Target: a bacterial YqcC-like domain-containing protein.

Target sequence: MSIEKQILYKLQLIEATMKTVGTWKDYPPKPEAFESSEPFCINTMSADEWLQWVLIPRMRALIEKKASLPTAFSIAPYFEEVYKEEIERLLPLLEHLRALDSLFTQDA

Starting minibinder sequence: MSDRERIHRLLRRFVRLARDLGIDVYSAETPEEAQEMFRAFKRKAGENPEFRRLFLVVKVMGLFQPDNQGGAPTPADLLRVLRWVRRAAAE

A model of the two together, with the target as the first chain:
């Protein structure tokens, strides 16, 4: 399976798990929230909103357009901190985030 | 604890580990110096797994800027990231 298909599958698992645990919302942040230059849009979005409305759509778009993918990054450590106090409920989501990270960390 | 406080904790730890590894995140003042500093981060990440983990989070900050739709960060993007890291670590 190509790296692009593996990424899309992990994004699908993340979306499905977010729906199951209740972090997936039907409404986006305000348009202004997307103009943040702060990491993870920390001043305008929660971690869950950034994941749903920034990360997932941008990765899907890059793959759909056959654009160059980022070669190394990691998001799971941020979500480990955010989910710490609800870890028993959110561990399945966190494991999928770790699996996504593993597809991007081979060069760093 | 808020999400902001959580990311600030990660960034403070990143700055502390960088300093312990001989990299002063405050020393880069130009885009070119920031780019060289990120190369040094990459070298130290090869030697220290905890630092590597935090460095990879810092790299996300340059990828998802409003004027950068997930492509490789420019040297100016890297300087912007360092400036944010410095501000977060001082808070």
């Amino acid at each position: 399976m190509s790296i692009e298909k593996q990424i899309l599958y992990k994004l699908q698992l993340i979306e499905a798990t977010m729906k199951t645990v209740g972090t997936w919302k039907d409404y986006p942040p305000k348009p202004e929230a997307f103009e943040s230059s702060e990491p993870f849009c920390i001043n305008t979005m929660s971690a869950d909103e950034w994941l749903q409305w920034v990360l997932i759509p941008r990765m899907r778009a890059l793959i759909e357009k056959k654009a160059s993918l980022p070669t190394a990054f990691s998001i799971a450590p941020y979500f480990e901190e955010v989910y710490k106090e609800e870890i028993e409920r959110l561990l399945p989501l966190l494991e999928h985030l770790r699996a996504l990270d593993s597809l991007f960390t081979q060069d760093a | 604890m808020s999400d902001r406080e959580r990311i600030h904790r990660l960034l403070r730890r990143f700055v502390r580990l960088a300093r312990d590894l001989g990299i002063d995140v405050y020393s880069a003042e130009t885009p070119e110096e920031a780019q060289e500093m990120f190369r040094a981060f990459k070298r130290k990440a090869g030697e220290n797994p905890e630092f590597r983990r935090l460095f990879l989070v810092v790299k996300v900050m340059g990828l998802f800027q409003p004027d950068n739709q997930g492509g490789a960060p420019t040297p100016a993007d890297l300087l912007r990231v360092l400036r944010w890291v410095r501000r977060a670590a001082a808070e």

Every structure and outcome here is a computed prediction, with no binding measured.

What happens when the starting binder takes Arg6Tyr/Phe64Tyr/Gln69Asp?

Result: The variant comes out far behind in the prediction. Originally, binder Arg6 forms a salt bridge with target Glu85, Phe64 rests against target Trp50, Leu55, Arg58 and Met59, and Gln69 is peripheral. The variant cannot be placed reliably, so its contacts offer no explanation.

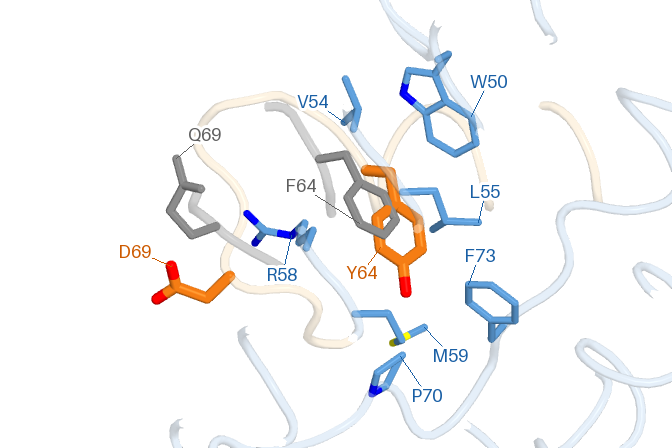
Phe64Tyr and Gln69Asp near target Trp50, Leu55 and Arg58, with old side chains gray, new ones orange and target residues blue. Throughout, dashed lines are the polar contacts of just the one model drawn; only those that persist from model to model count as bonds in the text.

How does the starting binder fare with Ile7Arg/Phe64Glu?

Result: The pair is predicted to be strongly deleterious. Binder Ile7 originally lies against target Phe40, Ile42 and Tyr78. Both changes put charge where hydrophobic side chains sat, a plausible cost, though no dependable pose emerges to confirm it.

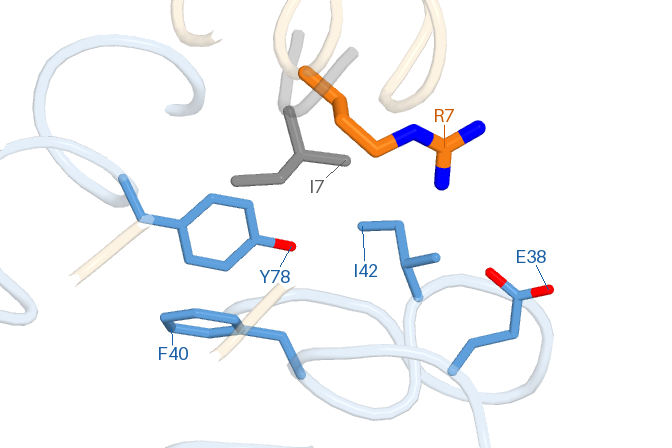
Ile7Arg beside target Glu38, Phe40, Ile42 and Tyr78.

What about Ile7Tyr/Arg53Phe?

Result: This variant is far inferior by the score, and the start remains the best design so far. Phenylalanine cannot keep binder Arg53's salt bridge to target Glu80, and tyrosine may crowd position 7, but the new arrangement is too uncertain to tell.

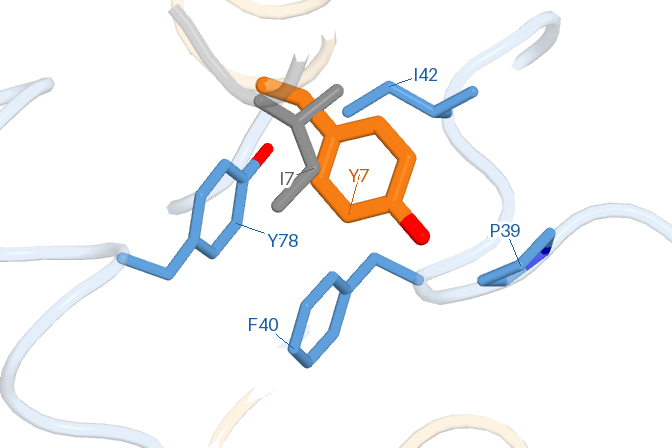
Ile7Tyr beside target Pro39, Phe40, Ile42 and Tyr78.

Where does Met61Arg/Gly70Ser rank?

Result: It falls behind the start in the prediction. Binder position 61 trades target Pro39 for Ile42 and a hydrogen bond to Tyr78, while position 70 stays marginal. Binder Arg4 and Ile7 lose contacts, suggesting that the new arginine disturbs the first helix.

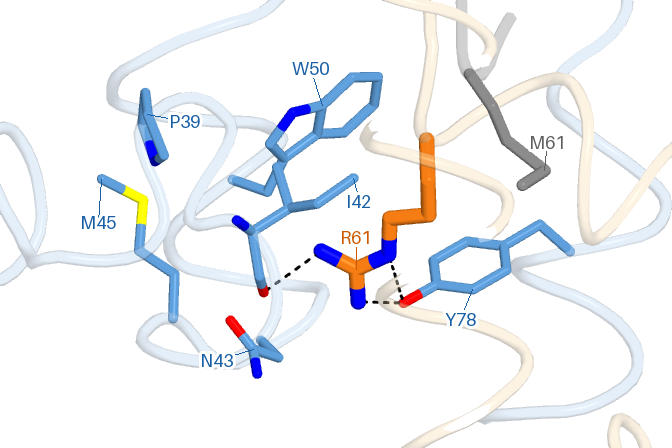
Met61Arg among target Pro39, Ile42, Trp50 and Tyr78.

What does Arg4Ser/Val57Phe do?

Result: It is predicted to be beneficial and becomes the best design so far. Binder Phe57 keeps valine's contacts with target Phe40 and Pro77 and adds Tyr78. Binder Ser4 gives up the salt bridge to target Glu38. Aromatic packing may outweigh that loss, but neither change is tested alone.

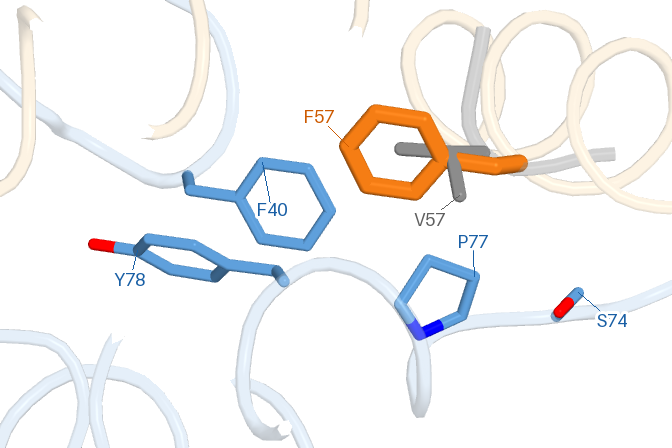
Val57Phe near target Phe40, Pro77 and Tyr78.

How does this design respond to Leu56Thr/Leu63Phe?

Result: The prediction puts the variant far behind. Binder Leu56 lay against target Ala72 and Ala108, whereas threonine only grazes the surface. Binder position 63 exchanges target Pro70 and a backbone hydrogen bond to Arg58 for Phe73. Either loss could matter.

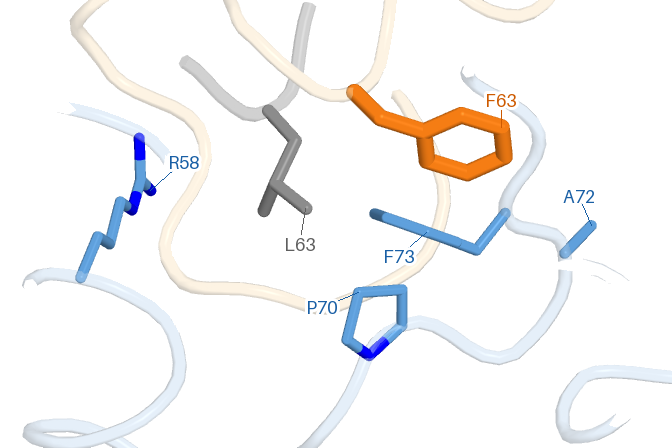
Leu63Phe near target Arg58, Pro70, Ala72 and Phe73.

And to Phe57Val/Phe64Val?

Result: By the score, the variant is greatly inferior. Binder position 57 loses target Tyr78, and position 64 keeps target Trp50 but loses Leu55, Arg58 and Phe73. Shrinking both probably leaves too little packing in this particular background.

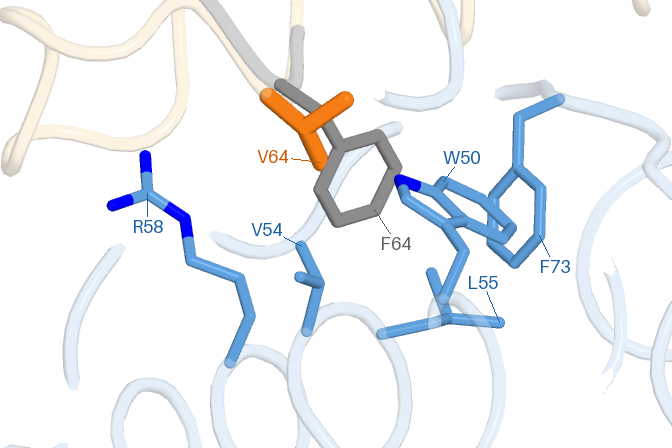
Phe64Val near target Trp50, Leu55, Arg58 and Phe73.

What follows from Val60Ala/Asn68Leu/Arg80His?

Result: The variant comes out ahead in the prediction, and all three changes carry forward. The binder shifts, its position 60 moving from target Phe73 to Ser74 and Pro77. Binder Asn68 offered a backbone hydrogen bond to target Arg58; leucine nestles among target Arg58, Met59, Leu62, Pro70 and Phe73. Covering this largely hydrophobic patch may help, though the changes are not separated. Binder position 80 makes no lasting contact either way.

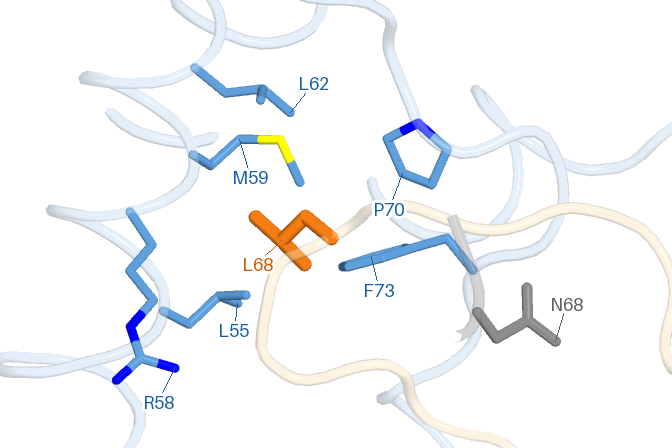
Asn68Leu near target Met59, Leu62 and Phe73, with the old binder overlaid on the new pose.

How does Met61Val/Leu68Glu compare?

Result: It is predicted to be highly deleterious. Binder Val61 retains target Phe40 and Tyr78 but lacks methionine's reach to Pro39 and Ile42. Binder Glu68 merely brushes target Pro70, presumably because a carboxylate suits the leucine's patch poorly.

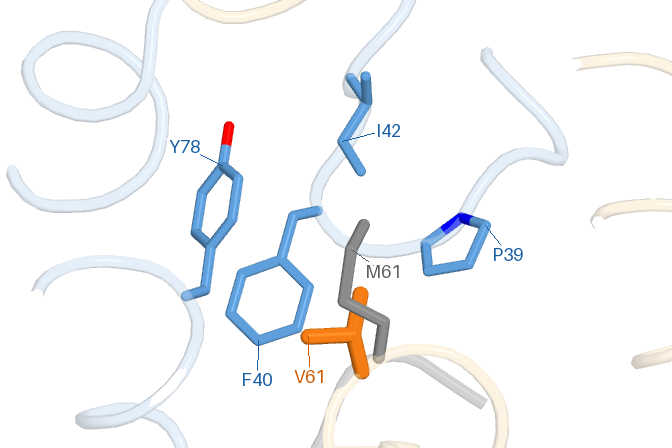
Met61Val beside target Pro39, Phe40, Ile42 and Tyr78.

What is the effect of Ser4Arg/Phe57Val/Asp67Ala?

Result: Superior by the score, this becomes the best design so far. Where serine hardly reached, binder Arg4 pairs with target Glu38 and lies along Ile42 and Asn43. Binder position 57 trades target Tyr78 and Glu81 for Pro77, while Ala67 skims a surface that aspartate did not engage. The restored salt bridge may contribute, as may binder Ile7's new contacts with target Glu81 and Val82.

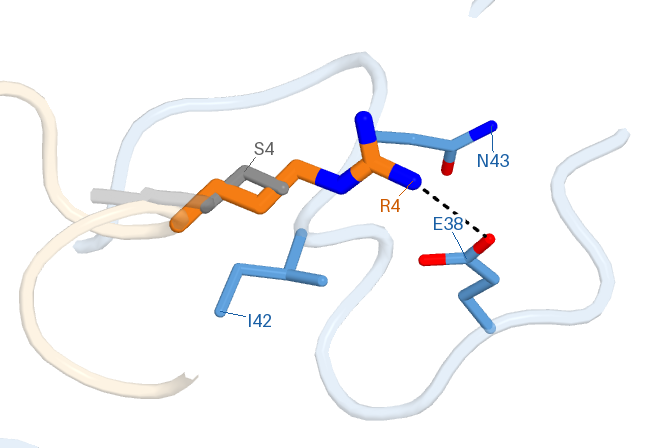
Ser4Arg beside target Glu38, Ile42 and Asn43.

What if Leu56Arg/Phe64Val is added?

Result: The pair is predicted to be roughly neutral and is not kept. Binder Arg56 still meets target Pro77 and adds a salt bridge to Glu80. Binder position 64 leaves target Ala72 to Ser74 and the C-terminal tail for Pro39, Phe40 and Trp50. Binder Asp3 loses its hydrogen bond to target Ala47, so gains and losses may cancel.

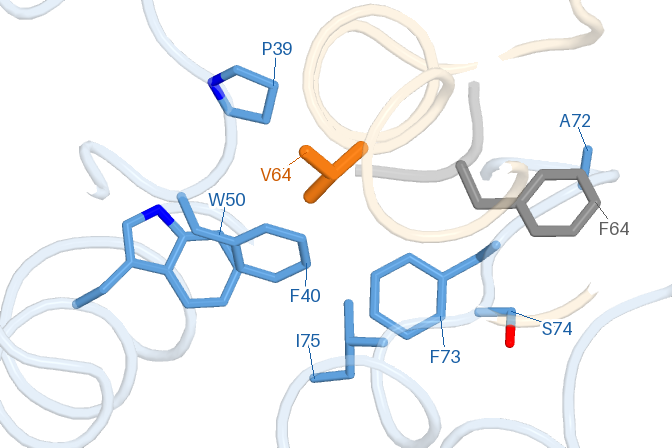
Phe64Val among target Pro39, Phe40, Trp50 and Phe73.

Where does Asp3Trp/Lys59Tyr/Leu68Glu land?

Result: It lands far behind in the prediction. The pose shifts, with binder Trp3 against target Ile42, Tyr78 and Val82 but lacking aspartate's hydrogen bond. Binder Tyr59 reaches target Ala72, while position 68 abandons target Leu55, Met59 and Phe73. Glutamate again looks ill suited there, although binder Arg4 also loses its salt bridge.

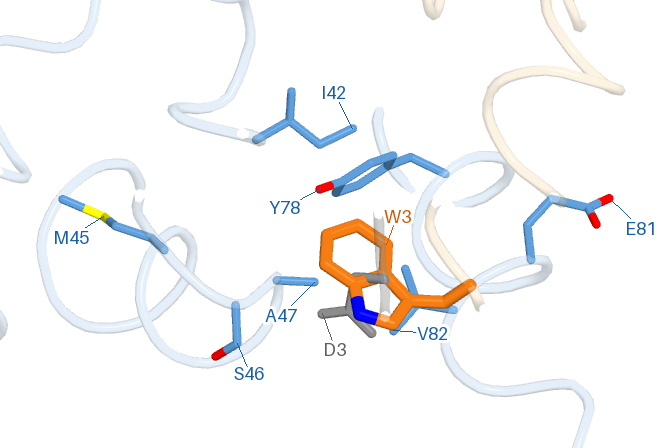
Asp3Trp near target Ile42, Ala47, Tyr78 and Val82.

How does Val57Trp/Trp84Ile perform?

Result: The score rates it far inferior. Binder Trp57 spreads beyond target Pro77 onto Phe40, Ile75 and Tyr78, while position 84 keeps target Pro39. The pose shifts and binder Ile7 leaves target Glu81 and Val82, so the large indole may displace useful packing.

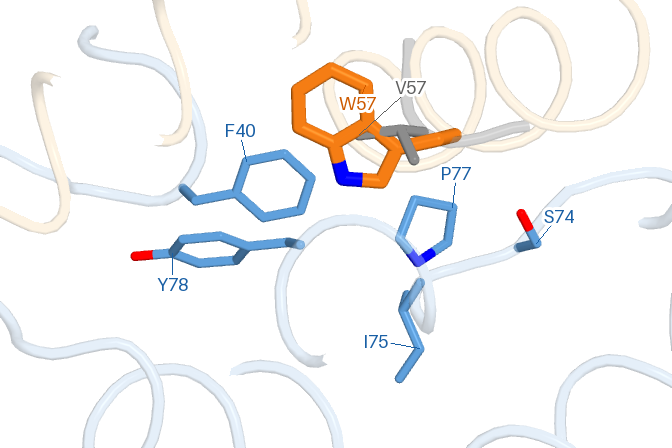
Val57Trp near target Phe40, Ile75, Pro77 and Tyr78, with the old binder overlaid on the new pose.

What comes of Asp3Arg/Ala60Ser?

Result: A strongly deleterious effect is predicted. Binder Arg3 replaces the hydrogen bond to target Ala47 with bonds to Met45 and Tyr78. Binder Ser60 stays on target Pro77 and bonds to the Ser74 backbone. These contacts do not readily explain the drop, though burying polar groups can cost more than their bonds repay.

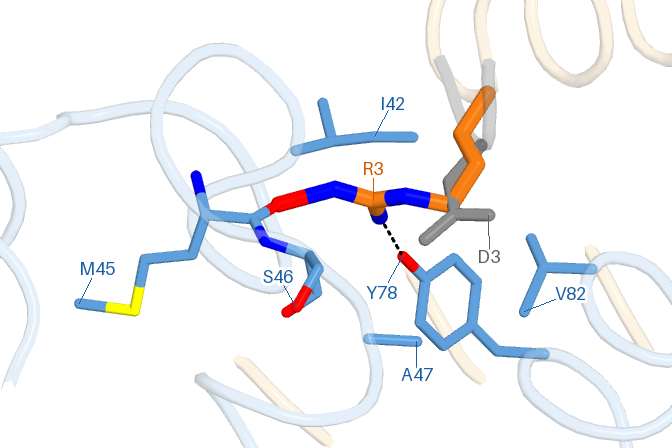
Asp3Arg near target Met45, Ala47, Tyr78 and Val82.

What about Phe64Val/Ala72Asp?

Result: This variant comes out ahead in the prediction and is kept. Binder Val64 again settles on target Pro39, Phe40 and Trp50. Binder loop position 72, previously unengaged, now hydrogen bonds to target Thr71's side chain and the backbones of Thr71 and Ala72. Since Phe64Val was about neutral alongside Leu56Arg, the aspartate plausibly contributes, but it is never tested alone.

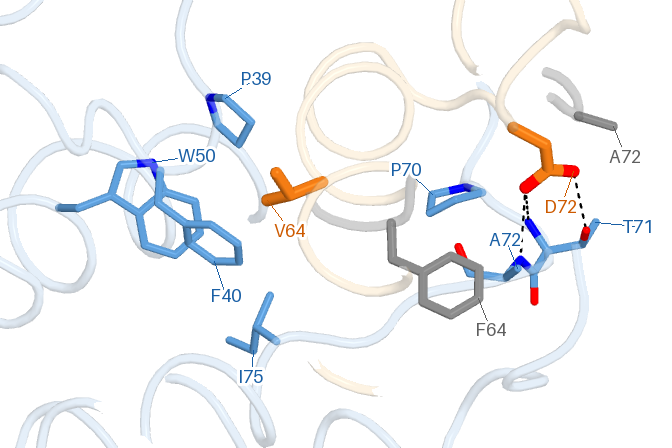
Phe64Val and Ala72Asp near target Pro39, Phe40, Trp50, Thr71 and Ala72.

How does Ala60Val/Val64Trp fare?

Result: It is predicted to be severely deleterious. Binder Val60 extends from target Phe40 to Ser74, Ile75 and Pro77, and Trp64 swaps target Pro39 for Val54. Binder Lys59 and Leu63 lose contacts with target Gln106 and Ala72, respectively, suggesting that the added bulk unseats their helix.

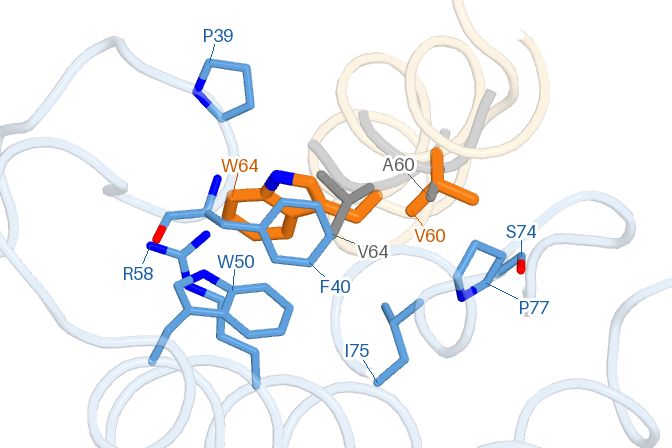
Val64Trp and Ala60Val among target Phe40, Trp50, Ile75 and Pro77.

Which design is best overall?

The one carrying Val60Ala/Phe64Val/Asp67Ala/Asn68Leu/Ala72Asp/Arg80His finishes far ahead of the start in the prediction, with a confidently modelled interface.

Its sequence: MSDRERIHRLLRRFVRLARDLGIDVYSAETPEEAQEMFRAFKRKAGENPEFRRLFLVVKAMGLVQPALQGGDPTPADLLHVLRWVRRAAAE

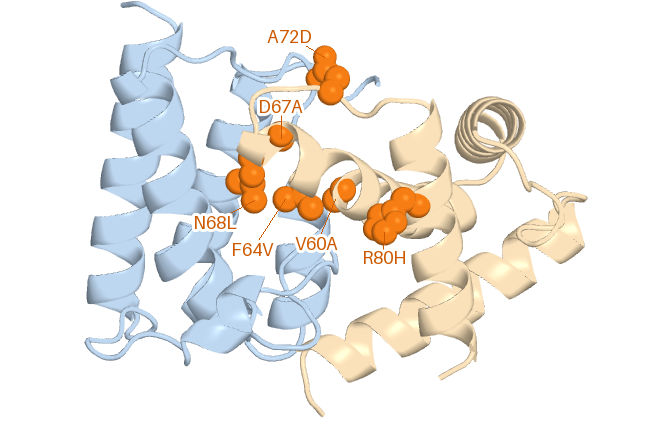
The final complex, with the target pale blue, the binder pale orange and side chains that differ from the start as orange spheres.

What does this target want from a binder?

The predictions favor a hydrophobic face of mostly modest side chains on the binder's third helix. Binder Leu56 and Val57 meet target Pro77; binder Ala60, Met61 and Val64 cover target Pro39, Phe40, Trp50 and Tyr78; binder Leu63 and Ala67 flank target Phe73; and binder Leu68 reaches target Leu55 and Arg58. From the first helix, Ile7 adds packing on target Ile42 and Tyr78.

Around this face, the favored design makes polar links: binder Asp3 to the target Ala47 backbone, binder Arg6 to target Glu85, and binder Asp72 to target Thr71 and Ala72.

The predictions disfavor variants with charge at binder positions 7, 61, 64 or 68, or tryptophan at 3, 57 or 64, although each of these comes with other changes. Preferred size depends on context: valines at 57 and 64 fall far behind in one background yet both belong to the best design.